The site on this target, a cytochrome c domain-containing protein from Pseudomonadota, poses a problem of mixed chemistry. Its loops and short helical stretches put flexible, positively charged side chains beside nonpolar ones, and a binder has to cover the greasy surface without leaving charges or backbone groups buried and unpaired.

The target sequence: MPSKKACAAAMKAGSDKVTMGGCIATDRKGGNCHACHFFKGLETTRLQAGNIAPPFVQLGSRYSKQQLKDRLYDPLKSNPNTSMPPFGKHKILSGKEIDLVVEWLMTL

The starting minibinder, 78 residues long: SNYDKRVILRMIDKDGTTTPMVFNFYKSEAPEVFDDAKSMVKKIGDRPTYVLEFFDKNGELDDELKALAIRNGVEVTR

The two are predicted to dock like this:
Amino acid sequence: MPSKKACAAAMKAGSDKVTMGGCIATDRKGGNCHACHFFKGLETTRLQAGNIAPPFVQLGSRYSKQQLKDRLYDPLKSNPNTSMPPFGKHKILSGKEIDLVVEWLMTL
Amino acid sequence: SNYDKRVILRMIDKDGTTTPMVFNFYKSEAPEVFDDAKSMVKKIGDRPTYVLEFFDKNGELDDELKALAIRNGVEVTR
């Protein structure tokens, strides 16, 4: 996982979409995904991971990009009992930020 | 678990559905967490409405943490 300094550089440069996506996903004021999900690379960080949601394992082999985008936008549409926030519907993440997070998710 | 404080941002949509954003942190990180919470509630605007809930490591309400957040300008509900 990139450091806070590496994330700032990646976001400024704008060219490494996978790194940018991971930075958004692990930003407390962005995706905050580590609060509930475990995924590889967290063990090299100071981020405090939760485990109350399914871990991210091989998401790219189980979901299309569009399925992941739809789940981030409003996960209640596919699972009305979920506690996962609708990051798009509630404007926590923009459409461009969701696209970047999905690029990162496909690499897990 | 590597935290001693928890803040939950409960977002309440117009149809009553409720989803959480959870922040687990050490007390020393509180200023950064409060800034992040301010940023998030600013992005969500007037919808959904929300409540911030404050807890210690044992899951008990932490009124001291809540008071600290308020003193640091965190709007705990809207």
């Amino acid at each position: 996982m990139p450091s806070k300094k590496a994330c700032a550089a990646a976001m400024k440069a704008g060219s490494d979409k996978v790194t940018m996506g991971g930075c958004i996903a692990t930003d407390r004021k962005g995706g905050n995904c580590h609060a509930c999900h475990f995924f590889k690379g967290l063990e090299t960080t100071r981020l405090q991971a939760g485990n109350i949601a399914p871990p991210f394992v091989q998401l790219g082999s189980r979901y299309s990009k569009q399925q992941l985008k739809d789940r981030l936008y409003d996960p209640l549409k596919s699972n009305p009992n979920t506690s996962m926030p609708p990051f798009g519907k509630h404007k926590i993440l923009s459409g461009k930020e969701i696209d970047l997070v999905v690029e990162w998710l496909m690499t897990l | 678990s590597n935290y001693d404080k928890r803040v939950i941002l409960r977002m309440i949509d117009k149809d009553g559905t409720t989803t959480p954003m959870v922040f687990n942190f050490y007390k020393s990180e509180a200023p950064e967490v409060f800034d992040d919470a301010k940023s998030m509630v600013k992005k969500i605007g007037d919808r959904p409405t929300y409540v911030l809930e404050f807890f210690d490591k044992n899951g008990e309400l932490d009124d001291e943490l809540k008071a600290l957040a308020i003193r640091n300008g965190v709007e705990v509900t809207r």

All structures and binding effects here are computer predictions, not measurements. Each design is compared with the parent sequence, meaning the best one so far.

We begin with proline in place of the binder's Asn24, a second-strand residue that grazes target Gln48. The swap appears strongly detrimental to predicted binding. Proline only brushes target Ala35, and despite new polar contacts elsewhere, binder Met11, Pro20 and Met21 each lose some packing. Perhaps the ring distorts the strand.

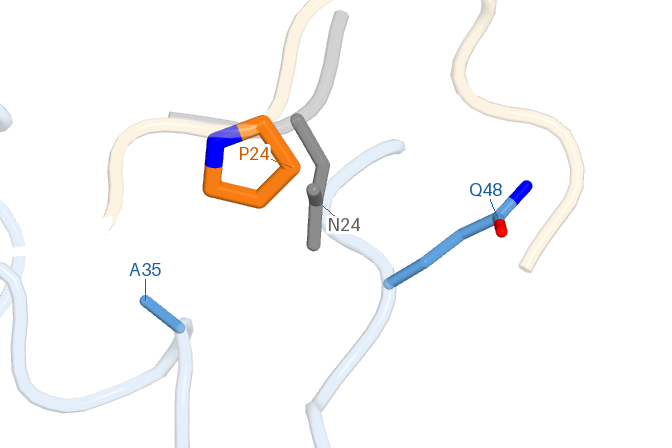
Proline in place of Asn24 near target Ala35 and Gln48, with the old side chain gray, the new orange and target residues blue. Only one of the repeated predictions is pictured each time, with dashes for its possible hydrogen bonds; the text follows the consensus of the predictions, so the two can differ.

Next comes phenylalanine in place of Met11, which reaches from the binder's first strand to target Pro85, His90 and Ile92. Our calculations indicate that this strongly disfavors complex formation. The ring keeps His90 and Ile92 but loses Pro85, and may adapt less readily than methionine in this setting.

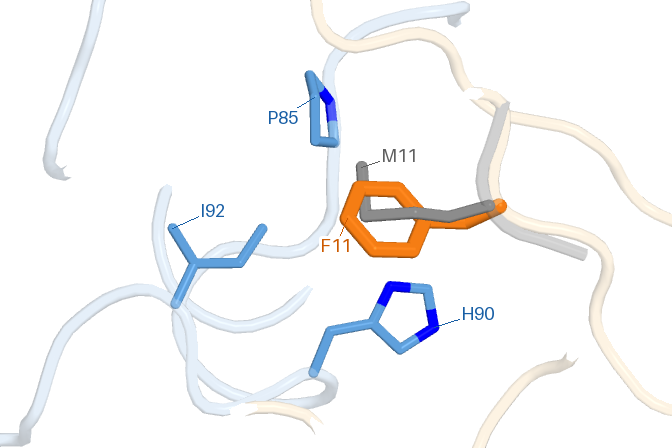
Phenylalanine in place of Met11, with target Pro85, His90 and Ile92.

The binder's Tyr3, in the N-terminal loop, makes a backbone hydrogen bond with target Gln48. With lysine in its place, the binder is predicted to bind far less avidly. No reliable pose emerges; possibly the added positive charge is unwelcome near target Arg46.

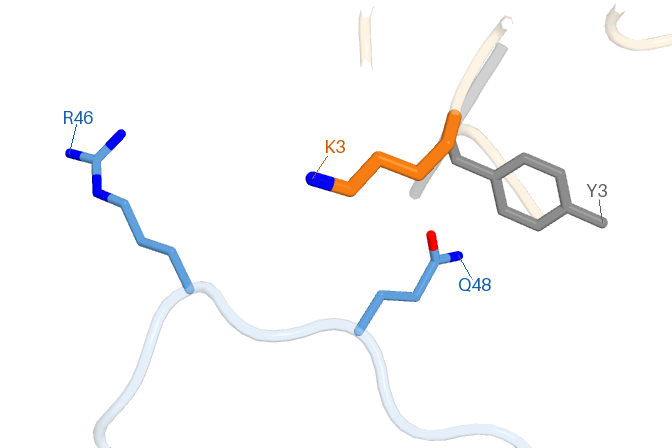
Lysine in place of Tyr3, with target Arg46 and Gln48.

One design combines histidine in place of Tyr3, valine in place of Thr19 and asparagine in place of Ile44. Tyr3 bonds to target Gln48, Thr19 lies against the target stretch from Ser83 to Pro86, and Ile44, in the first helix, meets target His90. Predicted engagement wanes sharply. The binder finds no convincing position, and the swaps cannot be judged separately.

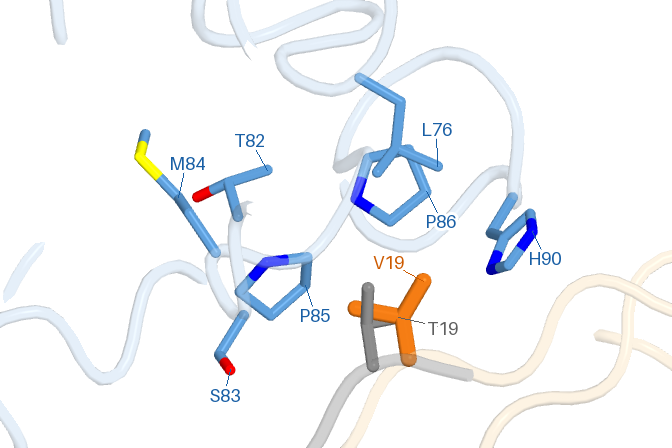
Valine in place of Thr19, with target Ser83, Met84, Pro85 and Pro86.

Phenylalanine in place of the binder's Tyr26 removes a hydroxyl from a loop residue that only skims target Gln48. This appears inconsequential for predicted binding. The new ring makes no lasting contact, so the hydroxyl probably contributed little.

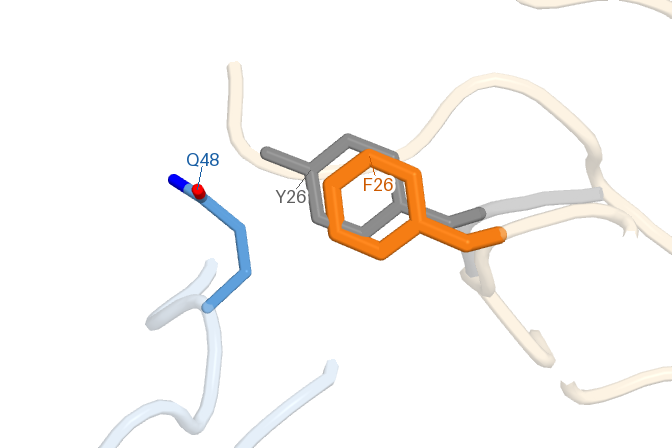
Phenylalanine in place of Tyr26, with target Gln48.

Now take aspartate in place of Asn24, methionine in place of Asp36 and phenylalanine in place of Pro48. Asn24 grazes target Gln48, helical Asp36 rests on target Arg28 and Lys29 and forms a salt bridge with the arginine, and Pro48, in a loop, touches target His90. The calculations indicate that the combination strongly disfavors the complex. The pose becomes uncertain. Losing the salt bridge is a plausible cause, though it is not isolated.

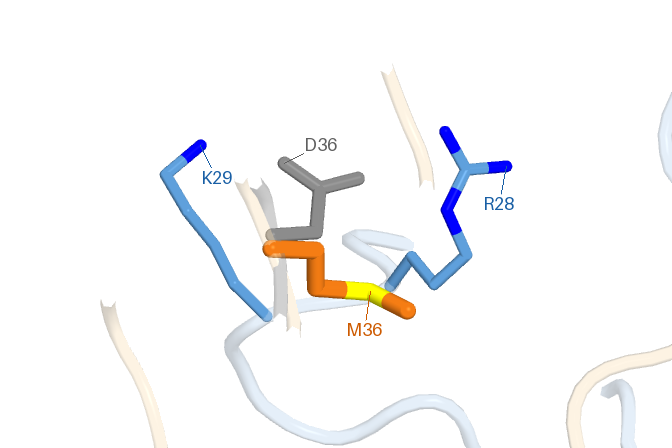
Methionine in place of Asp36, overlaid on the parent's pose, with target Arg28 and Lys29.

With isoleucine in place of Thr19, the second-strand residue covering target Ser83 to Pro86, the binder is expected to bind much less avidly. No dependable pose remains. That stretch of the target may suit threonine's small size or its hydroxyl.

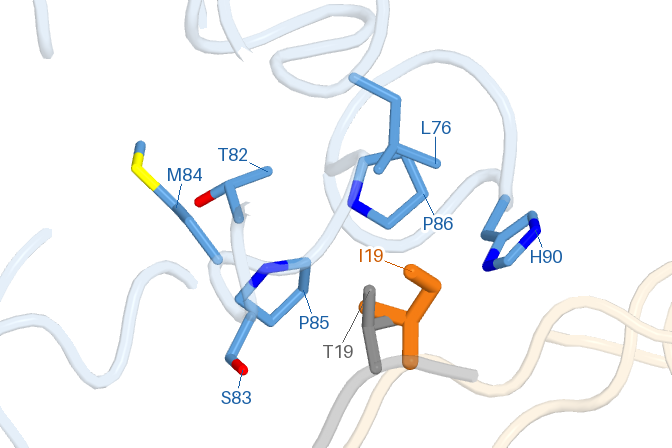
Isoleucine in place of Thr19, with target Ser83 to Pro86.

Another design has proline in place of Val22, valine in place of Pro48 and tyrosine in place of Asp63. Val22 makes a backbone hydrogen bond to target Asn32, Pro48 touches target His90, and Asp63, in the second helix, has no steady contact. Predicted engagement intensifies, and this becomes the parent sequence. Pro22 keeps the hydrogen bond and adds packing on target Ala35 and Cys36, Val48 retains His90, and Tyr63 stays out of contact. Binder Met40 also reaches target Ile92. Broader nonpolar contact may explain the gain, but no single swap can claim it.

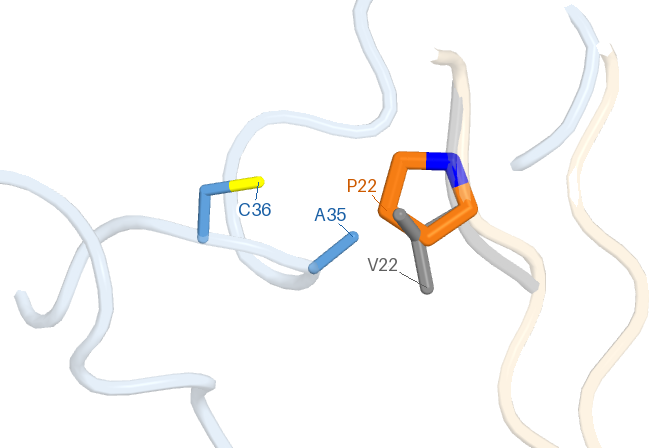
Proline in place of Val22, with target Ala35 and Cys36.

On this parent we try serine in place of Pro20, alanine in place of Pro22 and leucine in place of Met40. The old residues touch, respectively, target Ser83; Asn32, Ala35 and Cys36; and Lys29 and Ile92. Together the swaps appear inconsequential for predicted binding, and the parent stays. Ala22 keeps only the Asn32 bond, Leu40 preserves methionine's contacts, and new backbone bonds join binder Ser20 to target Ser83 and binder Gly45 to target His90. Gains and losses may cancel.

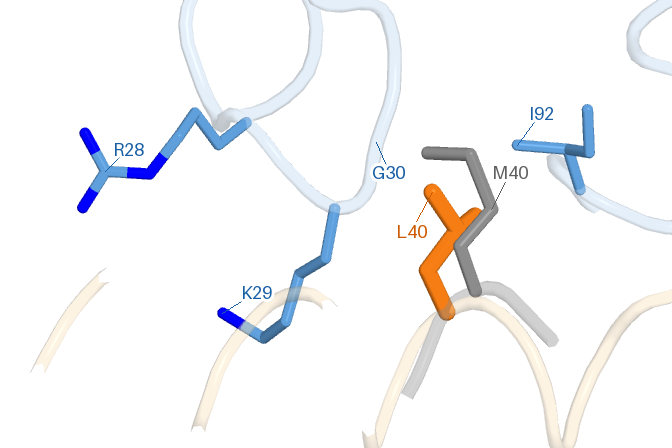
Leucine in place of Met40, with target Lys29 and Ile92.

Leucine in place of Pro22 alters just the residue facing target Asn32, Ala35 and Cys36. Our calculations indicate that it is neutral toward complex formation. The backbone bond to Asn32 survives while the packing goes, and binder Gly45 again bonds to target His90. Proline's extra packing thus looks dispensable.

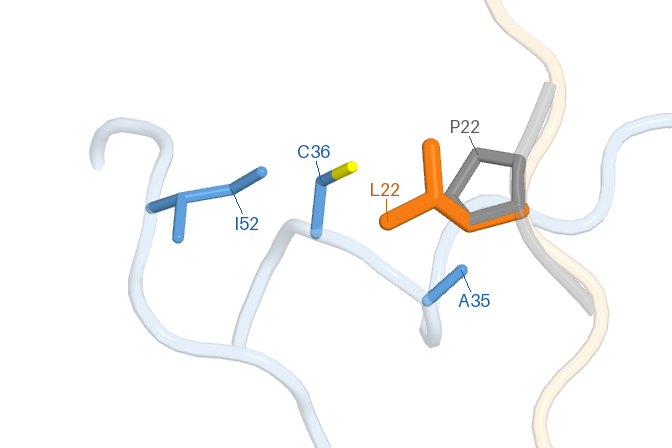
Leucine in place of Pro22, with target Ala35 and Cys36.

Then come arginine in place of Asn2, isoleucine in place of Thr19 and asparagine in place of Pro20. Asn2 bonds through its backbone to target Gln48, Thr19 spans target Ser83 to Pro86, and Pro20 rests on Ser83. This binder is predicted to bind less avidly. Arg2 keeps the bond, but Ile19 loses Met84 and Pro86, and Asn20 scarcely reaches Ser83. Poorer coverage of that loop fits the earlier isoleucine result, although the blame may be shared.

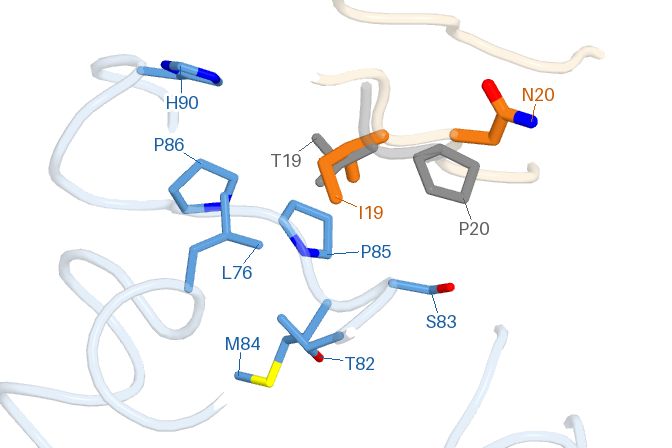
Isoleucine in place of Thr19 and asparagine in place of Pro20, with target Ser83 to Pro86.

Isoleucine in place of Met40 changes the first-helix residue lying against target Lys29 and Ile92. Predicted engagement intensifies, making this the parent sequence. Ile40 holds both contacts, and binder Ile44 now packs on Ile92 too. The compact, branched side chain may let this nonpolar cluster close more snugly.

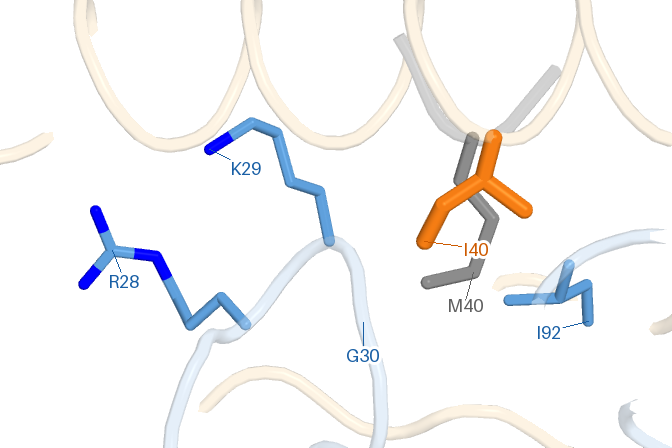
Isoleucine in place of Met40, with target Lys29 and Ile92.

Proline in place of the binder's Glu29, which brushes target Arg28 from the first helix, appears strongly detrimental to predicted binding. No trustworthy pose is found. So faint a contact hardly explains this; proline may disturb the helix, and it also removes a negative charge facing a basic surface.

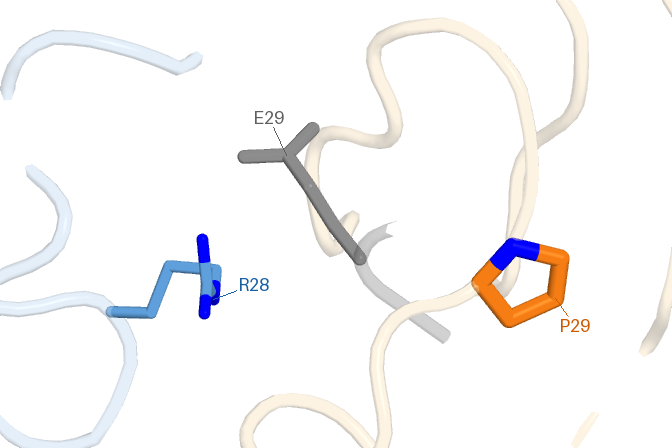
Proline in place of Glu29, overlaid on the parent's pose, with target Arg28.

We return to lysine in place of Tyr3, which in this parent packs on target Gln48 and bonds to its backbone. The calculations indicate that the swap strongly disfavors the complex. Again the pose is unresolved, suggesting that lysine cannot stand in for tyrosine's ring and hydroxyl.

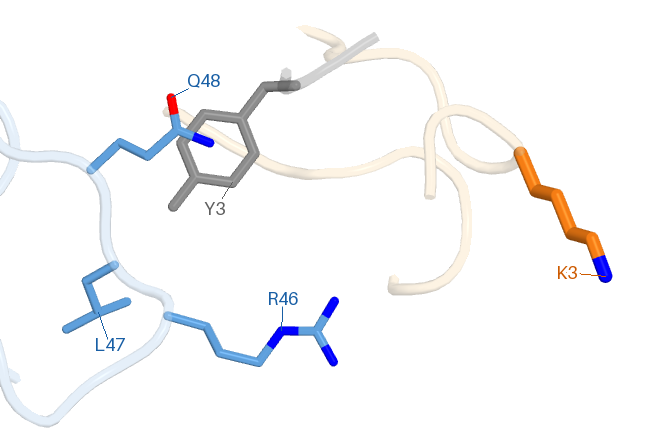
Lysine in place of Tyr3, overlaid on the parent's pose, with target Arg46, Leu47 and Gln48.

We also revisit phenylalanine in place of Met11, still against target Pro85, His90 and Ile92. The binder is expected to bind much as before. This time the ring keeps all those contacts, though binder Ile40 and Ile44 lose Ile92. Tolerance for the ring evidently depends on the surrounding sequence, and the parent keeps methionine.

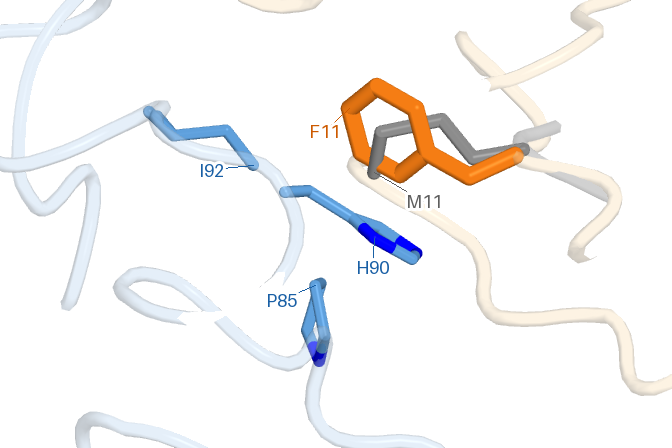
Phenylalanine in place of Met11, with target Pro85, His90 and Ile92.

Tyrosine in place of the binder's Ser39 enlarges a first-helix residue resting on target Lys29. Predicted engagement wanes sharply. No credible pose results, probably because there is too little room for the ring.

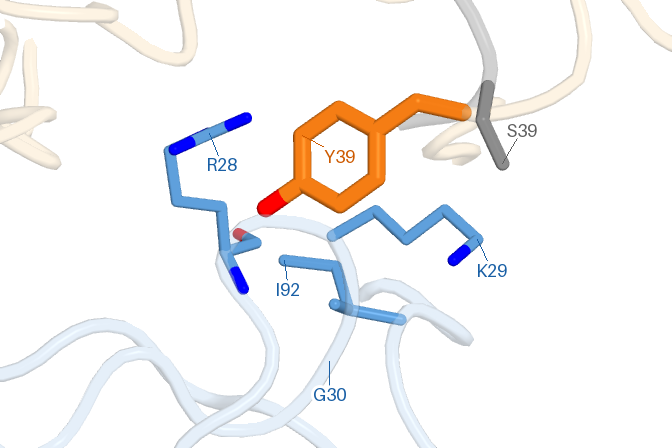
Tyrosine in place of Ser39, overlaid on the parent's pose, with target Arg28, Lys29 and Ile92.

Serine in place of the binder's Val48, the loop residue against target His90, appears strongly detrimental to predicted binding. Serine makes no steady contact. Proline and valine both reach the histidine, so nonpolar bulk seems to matter here.

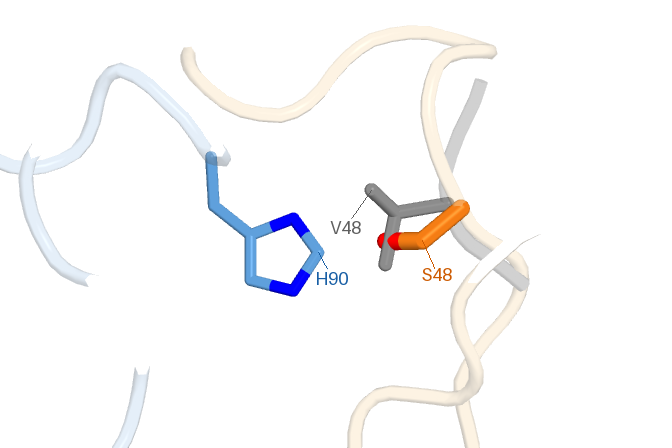
Serine in place of Val48, with target His90.

Isoleucine in place of the binder's Asp13 changes a first-strand residue that forms a salt bridge with target Lys89 and packs on His90. Our calculations indicate that this strongly disfavors complex formation. Isoleucine merely grazes target Leu76 and His90, and distant polar contacts, from binder Tyr3 to target Gln48 and binder Glu32 to target Arg28, also vanish. The charge pair probably helps seat the whole binder.

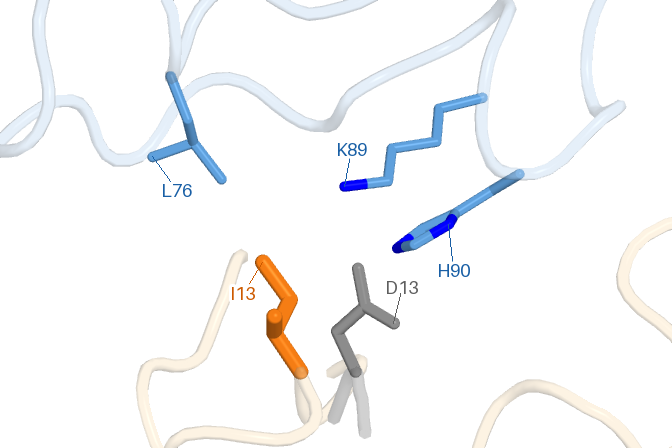
Isoleucine in place of Asp13, with target Leu76, Lys89 and His90.

The best design, predicted to bind far better than the start and with a confidently modelled interface, carries Pro22, Ile40, Val48 and Tyr63: SNYDKRVILRMIDKDGTTTPMPFNFYKSEAPEVFDDAKSIVKKIGDRVTYVLEFFDKNGELDYELKALAIRNGVEVTR

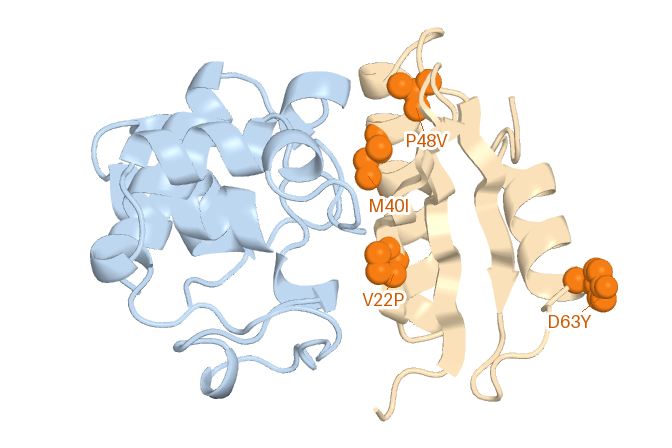
The final complex, target pale blue and binder pale orange, with side chains that differ from the start as orange spheres.

The predictions favor a nonpolar center flanked by acidic partners for the target's basic residues. Binder Met11, Met21, Ile40, Ile44 and Val48 cover the target patch around Pro85, Phe87, His90 and Ile92, with isoleucine preferred to methionine at 40. Binder Asp13 pairs with target Lys89, and binder Glu32 and Asp36 with target Arg28. The models also favor tyrosine at binder position 3 against target Gln48, threonine at 19 against the target's Ser83 loop, and a small residue at 39. Position 22 accepts several side chains, all retaining the backbone bond to target Asn32. The swaps to avoid, by these predictions, are proline at 24 or 29, lysine at 3, isoleucine at 13 or 19, tyrosine at 39 and serine at 48.